Nanobody mutations at the surface of endonuclease YncB

The target is YncB, a thermonuclease-family endonuclease from Alphaproteobacteria: MAAHARRNGPHLFKGKCWVIDGDTIVIDSVHIRLAGIDAPELDHPWGLKAKWAMVALCKGQIVTAKVSGELSHDRVVAVCTLPDGRDLAEELVKQGLALDWAAFSGGRYACHEPDGVRKRLWRAAGRQKADARRLH

The starting binder is a nanobody: QVQLQESGGGLVQAGGSLRLSCAASGRTDSTNAMAWFRQTPGKEREFVAAIVWSSDFTLYADSVKGRLTISRGNAKNTVSLQMNVLKPDDTAVYYCAAMRLLNLRRVDYWGQGTQVTVSS

Predicted structure:
């Protein structure tokens, strides 16, 4: 299912951030999937660390969401930034707590992945390999 | 406990317009988003449009491509769906939905539905 923001409304919105997990947040009652990355689920060994890192990034901050117009698992997909311009997805990838998902990002965050992160976050890496096989 | 009542459905010729309305009543203070879905026989309900009360942020399915517009209604706790340039493929039961958060997997309340029929 695909969707887009309304033509005459903001493609951007902002507010305080409530964190669900490492790649999922809530801003202004909108459940948002962070664009272009894949973070470990909460039941994975690194899932809580990814969540806590996102909480730390968002604490005390007004986060800006730029909506892409597509849904991921019936959630709005957005690029989310801090007031200083930092990209939340990029910051999690730099910390080794999320992986770039090239099929959706075009490789945008790949250069930020630390060595060995794909072995550490093996469940997320496995999901991407499965998706790549289906696309062949 | 929230009750949703749709109105405005009916029969319309292709190319015509229709305006649906949905009124929410009961404990509406925690329902932060409203949406429209539609369903044809034998298919799952399909998302059409949503609006968030606090910001007027709106979201549309690609299938409606600017022909359908969700907006606040004139009355409190009311949303409308303006449907223009209607096609036979738009024939469906249209359901109003209310959600605590805008998340299409977690609709908290459904209306009874209103039939829209678009004749050839």
């Amino acid at each position: 299912m695909a969707a887009h923001a309304r033509r005459n409304g903001p493609h951007l919105f902002k507010g305080k951030c409530w964190v669900i997990d490492g790649d999922t947040i809530v801003i202004d009652s909108v459940h948002i999937r962070l664009a272009g990355i894949d973070a470990p689920e909460l039941d994975h060994p690194w899932g809580l660390k990814a969540k806590w890192a996102m909480v730390a990034l968002c604490k005390g901050q007004i986060v800006t969401a730029k909506v892409s117009g597509e849904l991921s698992h019936d959630r709005v997909v957005a690029v989310c930034t801090l007031p200083d311009g930092r990209d939340l997805a990029e910051e999690l990838v730099k910390q080794g707590l999320a992986l770039d998902w090239a099929a959706f990002s075009g490789g945008r965050y790949a250069c930020h992945e630390p060595d060995g992160v794909r072995k550490r976050l093996w469940r997320a890496a496995g999901r991407q390999k499965a998706d790549a096989r289906r696309l062949h | 406990q929230v009750q949703l009542q749709e109105s405005g459905g009916g029969l319309v010729q292709a190319g015509g317009s229709l305006r649906l309305s949905c009124a929410a009543s009961g404990r509406t203070d925690s329902t932060n988003a409203m949406a429209w879905f539609r369903q044809t026989p034998g298919k799952e309900r399909e998302f059409v449009a949503a609006i968030v009360w606090s910001s007027d942020f709106t979201l549309y399915a690609d299938s409606v491509k600017g022909r359908l517009t969700i907006s606040r209604g004139n009355a409190k706790n009311t949303v409308s769906l303006q449907m223009n340039v209607l096609k036979p493929d738009d024939t469906a039961v249209y359901y109003c939905a209310a959600m605590r958060l805008l998340n299409l997997r977690r609709v908290d309340y459904w209306g009874q539905g209103t039939q829209v029929t678009v004749s050839s």

The site combines target strands, bearing Phe13, Val30, His31, Val67 and Val76, with loops bearing the polar Asp28, Ser29 and Asp74. Initially, the binder's CDR2 loop meets target Asp28 and the hydrophobic strand residues, while CDR3 lies along target Ser29 to His31 and reaches Asp74. Numbering is sequential along each chain, not an antibody scheme. All structures and binding changes here are computed predictions, not laboratory measurements.

1. Leu59 to Ala in CDR2, with Arg105 to Gln in CDR3, scores below the starting sequence. Leu59 rests on target Val76 and Arg105 on target Asp74. The variant has no reliable pose, but a smaller hydrophobic group and a lost positive charge beside an aspartate are both plausible costs.

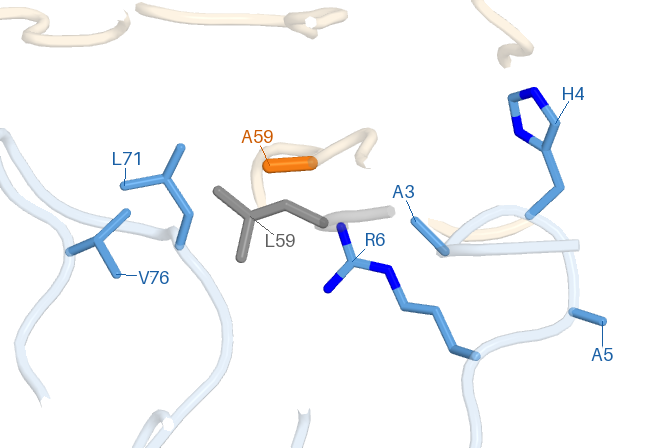
Leu59 to Ala, with the old side chain gray, the new one orange and target residues, including Leu71 and Val76, blue. These views use one predicted model apiece and draw its polar contacts as dashes; a bond that most other predictions lack is treated as absent in the text.

2. Ser54 to Asn and Leu59 to Phe, both in CDR2, give what is expected to be a much weaker binder. The parent's Ser54 hydrogen-bonds to target Asp28. Both replacements are larger and may fit poorly, though the model cannot place the variant with confidence.

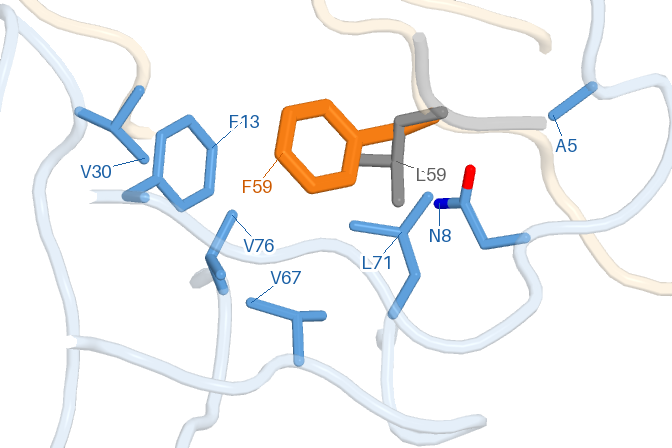
Leu59 to Phe, with target Phe13, Val30, Val67 and Val76.

3. Val52 to Ala in CDR2 and Leu104 to Gln in CDR3 are computed to be strongly unfavorable together. Val52 only grazes the target, whereas Leu104 lies against target Asp74 and pairs with its backbone. Glutamine could keep that backbone bond, so lost hydrophobic bulk may matter, but no dependable pose confirms this.

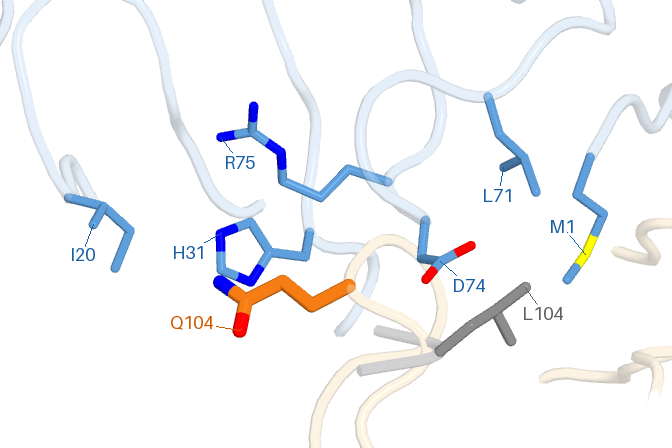
Leu104 to Gln, overlaid on the parent pose, near target His31, Asp74 and Arg75.

4. With Arg100 to Val and Leu102 to Val in CDR3, the design underperforms in silico. Arg100 is peripheral, but Leu102 forms backbone hydrogen bonds with target Ser29 and His31 and covers Val30. A shorter, beta-branched side chain may not reach as well, although the new arrangement is uncertain.

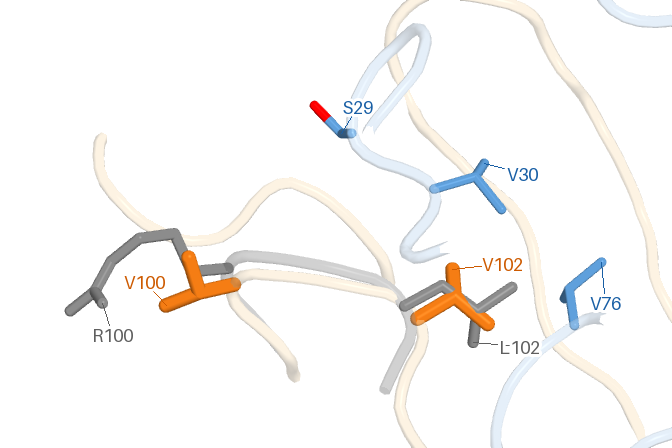
Arg100 to Val and Leu102 to Val, with target Ser29, Val30 and Val76.

5. Leu101 to Gly and Leu102 to Met make the nanobody far less likely to bind, by the model. Leu101 contacts target Val26 and Ser29. Glycine removes that side chain and may loosen CDR3 beside its backbone bonds, an inference made without a trustworthy pose.

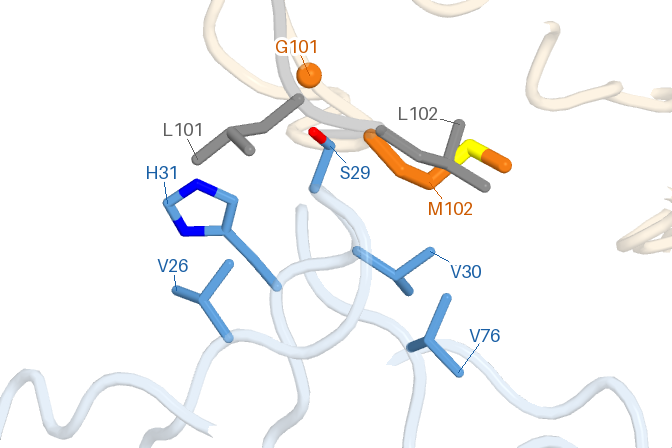
Leu101 to Gly and Leu102 to Met, with target Val26, Ser29, Val30 and His31.

6. Ser54 to Phe with Leu59 to Phe scores far below the parent sequence, which is still the starting design. Again the placement is unresolved. Phenylalanine cannot replace serine's hydrogen bond to target Asp28, and a ring at binder position 59 has now accompanied two large losses.

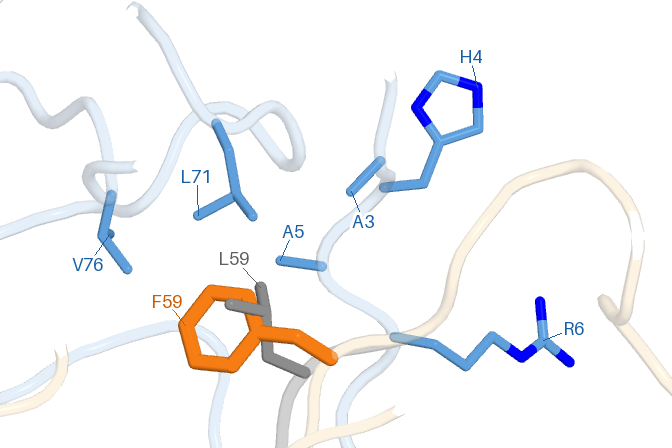
Leu59 to Phe, with target Ala5, Leu71 and Val76.

7. Ser55 to Asn in CDR2 and Asn103 to Glu in CDR3 outperform the parent in silico, and both are carried forward. Asn55 keeps the hydrogen bond to target Asp28 and adds packing against it. Glu103, like the asparagine, touches and hydrogen-bonds to target His31, perhaps as a better acceptor. The gain comes despite binder Arg105 approaching the like-charged target Arg75.

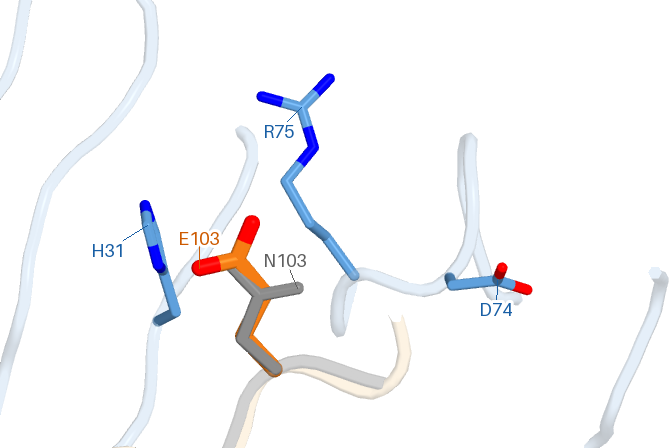
Asn103 to Glu, with target His31, Asp74 and Arg75.

8. Ala33 to Val in CDR1 and Phe57 to Leu in CDR2 are computed to be favorable and join the parent sequence. Val33 just reaches target Ser29, to which binder Asn32 gains a hydrogen bond. Leu57 retains target Arg7 and Val67 but exchanges Phe13 and Val76 for Val30. Binder Asn55 moves its packing from target Asp28 to Phe13, possibly using room the ring has vacated.

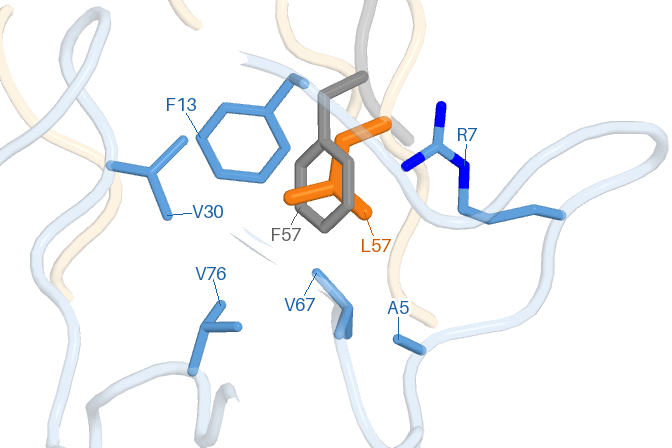
Phe57 to Leu, with target Arg7, Phe13, Val30 and Val67.

9. Leu102 to Thr and Glu103 to Ile yield a much weaker predicted binder. In the parent, Leu102 covers target Val30 and Val76, and Glu103 bonds to target His31. No convincing pose emerges, but the chemistry looks mismatched: a hydroxyl is offered to valines, and a hydrocarbon to a hydrogen-bonding histidine.

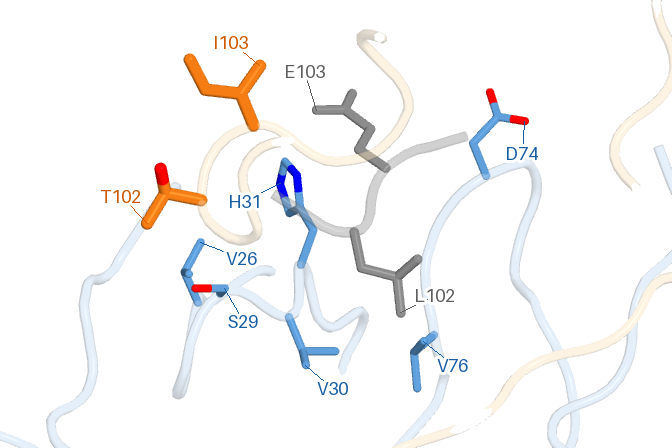
Leu102 to Thr and Glu103 to Ile, overlaid on the parent pose, with target Val30, His31 and Val76.

10. Val33 to His in CDR1 with Thr58 to Gln in CDR2 underperforms badly in silico. His33 gains packing on target Ser29 and a hydrogen bond to its backbone. Gln58 keeps the backbone pairing with target Arg6 and touches Asn8, but loses threonine's additional bond to Arg6. Target Val30 passes from binder Leu57 to Val52. These modest exchanges do not explain so large a drop.

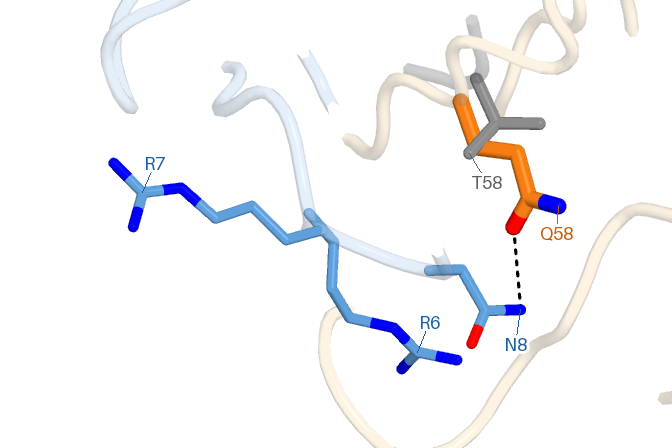
Thr58 to Gln, with target Arg6, Arg7 and Asn8.

11. Leu59 to Ile and Leu101 to Glu give what is expected to be a stronger binder, which becomes the parent sequence. Ile59 keeps target Val76 and trades Ala5 for Gly69 and Leu71. Glu101 stays on target Ser29 and adds packing and a hydrogen bond to His31. The pose shifts: binder Tyr60 and Asp62 lose contacts with the target's N-terminus, while framework Phe47 meets target Leu71 and binder Val52 meets target Val30. Either mutation, or both, could account for the gain.

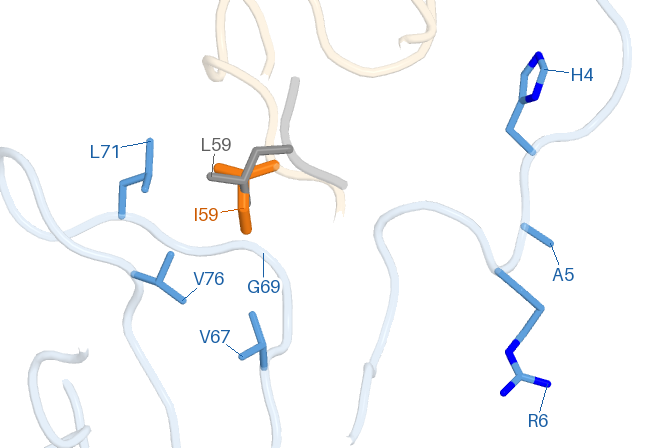
Leu59 to Ile, with target Ala5, Gly69, Leu71 and Val76.

12. Glu101 to Leu and Glu103 to Asn, both reversions, score below the parent. Leu101 keeps target Ser29 but loses His31, and Asn103 only brushes that histidine. The shifted binder also loses contacts at target Leu71, Val30 and Val67. Holding target His31 seems worth more than relieving the repulsion between Glu103 and target Asp74.

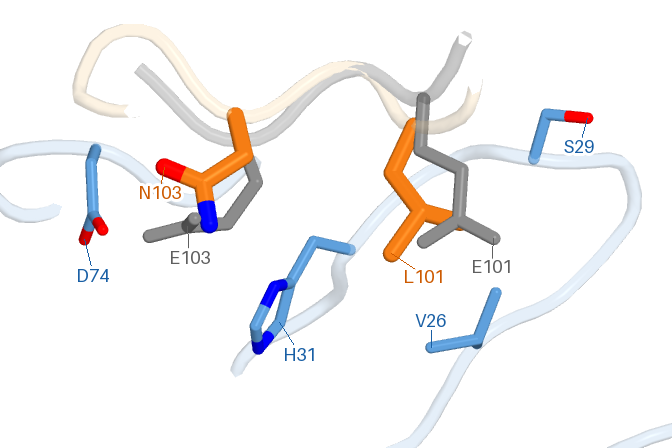
Glu101 to Leu and Glu103 to Asn, with target Ser29, His31 and Asp74.

13. After Asn55 to Ser and Glu101 to Leu, binding is far less likely, by the model. Ser55 bonds to target Asp28 but lacks Asn55's contacts with target His11 and Phe13. Leu101 exchanges target His31 for Val26. Binder Glu103 picks up a bond to the histidine, but the pose moves and Leu104 loses its backbone pairing with target Asp74.

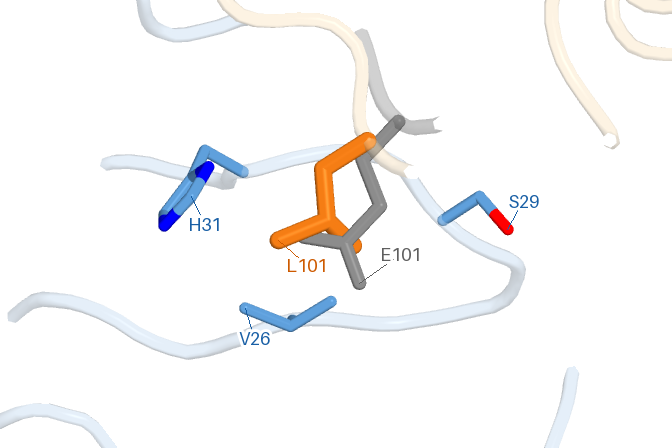
Glu101 to Leu, with target Val26, Ser29 and His31.

14. Asn55 to Ser with Leu57 to Tyr is computed to be highly unfavorable. Serine again keeps only target Asp28. In a shifted pose, Tyr57 rests on target Phe13, giving up leucine's contacts with target His11, Val30 and Val67. Together with round 8, this suggests that an aliphatic side chain fits here better than a ring.

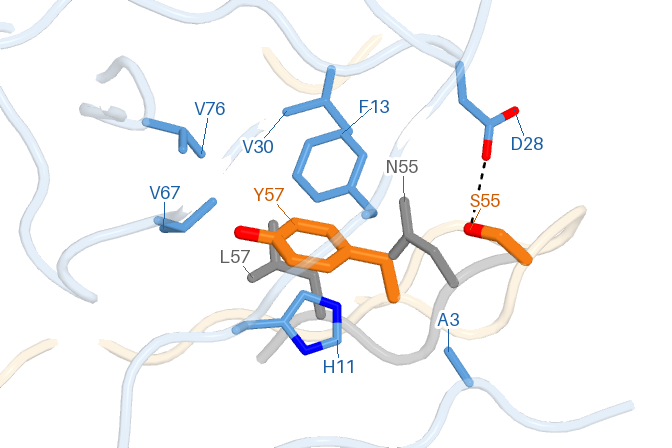
Asn55 to Ser and Leu57 to Tyr, with target His11, Phe13, Asp28, Val30 and Val67.

15. Thr58 to Asn and Glu101 to Thr score far below the parent. Thr58 only skims target Arg7, whereas Asn58 pairs with the backbone of target Arg6. Thr101 preserves the contacts with target Ser29 and His31, including the hydrogen bond. The contacts leave the loss unexplained, though glutamate's charge or reach may matter.

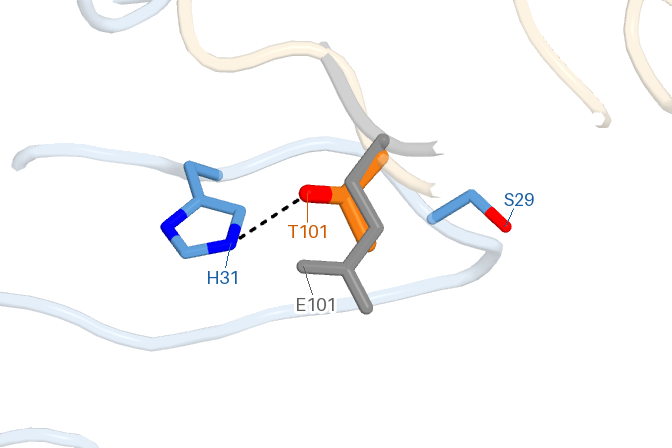
Glu101 to Thr, with target Ser29 and His31.

16. Asn55 to Ser plus Glu103 to Asn underperforms in silico. Asn103 still lies against target His31 and removes the like-charge pairing with Asp74, but Ser55 lacks the contacts with target His11 and Phe13. As the pose shifts, binder Leu57 and Ile59 reach Phe13, and Ser54 loses its bond to target Asp28. Asn55 may therefore help position CDR2.

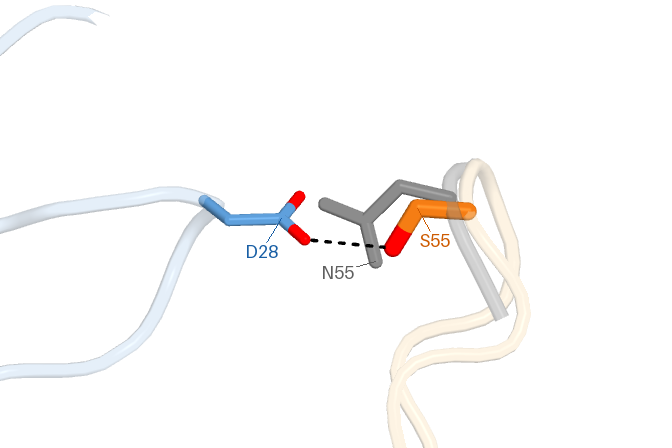
Asn55 to Ser beside target Asp28, with the parent binder overlaid on the new pose.

17. With Ser54 to Asn and Leu104 to Tyr, the design is expected to be a much weaker binder. Asn54 loses target Asp28 and finds no stable partner. Tyr104 spreads across target His73 to Val76 in an altered pose, but without the backbone bond to Asp74. Broader contact apparently does not make up for these hydrogen bonds.

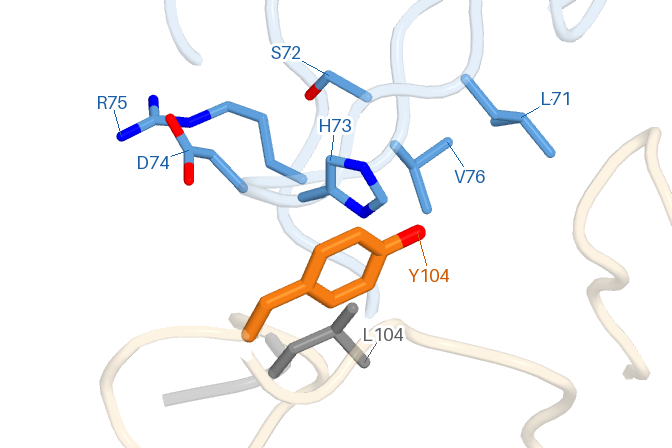
Leu104 to Tyr, with target His73, Asp74, Arg75 and Val76.

18. Val52 to Asn and Glu101 to Leu are computed to be very unfavorable, leaving the parent unchanged. The variant cannot be placed reliably. Plausibly, a polar amide suits target Val30 poorly, while leucine cannot supply glutamate's hydrogen bond to target His31.

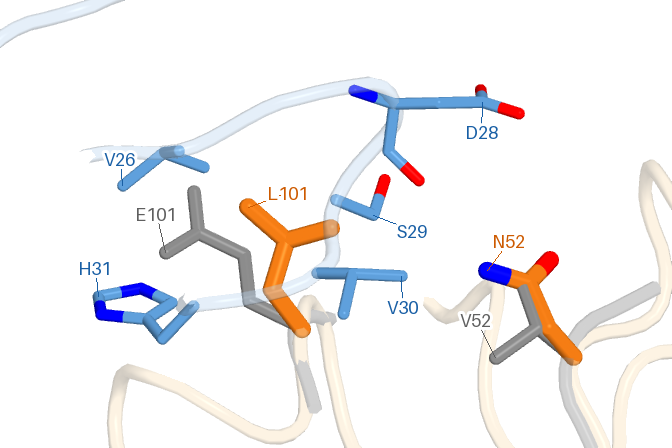
Val52 to Asn and Glu101 to Leu, overlaid on the parent pose, with target Ser29, Val30 and His31.

The best design comes from round 11 and carries Ala33 to Val, Ser55 to Asn, Phe57 to Leu, Leu59 to Ile, Leu101 to Glu and Asn103 to Glu. It scores far above the start, with a confidently predicted interface. Its sequence is: QVQLQESGGGLVQAGGSLRLSCAASGRTDSTNVMAWFRQTPGKEREFVAAIVWSNDLTIYADSVKGRLTISRGNAKNTVSLQMNVLKPDDTAVYYCAAMRELELRRVDYWGQGTQVTVSS

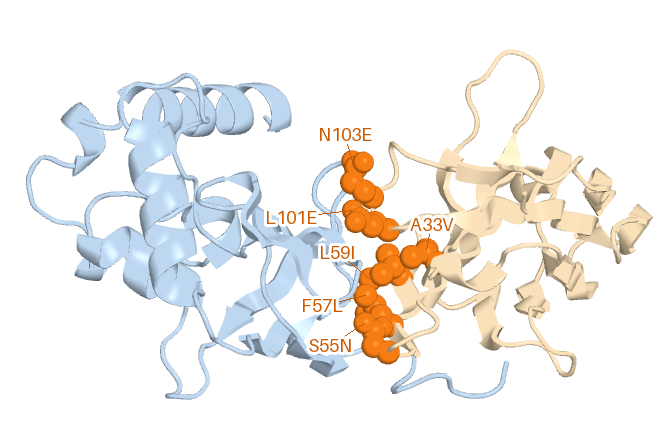
The final complex, with the target pale blue, the binder pale orange and side chains that differ from the start as orange spheres.

Because mutations come in pairs, what this target wants at any single position is an inference. In CDR2, the predictions favor medium-sized aliphatic side chains: Val52 and Leu57 on target Val30, Leu57 also on target Val67, and Ile59 on target Leu71 and Val76. Beside them, they favor small polar residues, with Ser54 and Asn55 bonding to target Asp28 and the asparagine also reaching target His11 and Phe13.

In CDR3, they favor glutamates at 101 and 103 around target His31, and leucines at 102 and 104, whose backbones pair with target Ser29, His31 and Asp74. Binder Arg105 adds a salt bridge to that aspartate, and Asn32 of CDR1 bonds to target Ser29. The predictions argue against aromatic rings at binder positions 57, 59 and 104, larger residues at 54, polar ones at 52 and 102, and giving up Asn55, Glu101 or Leu102.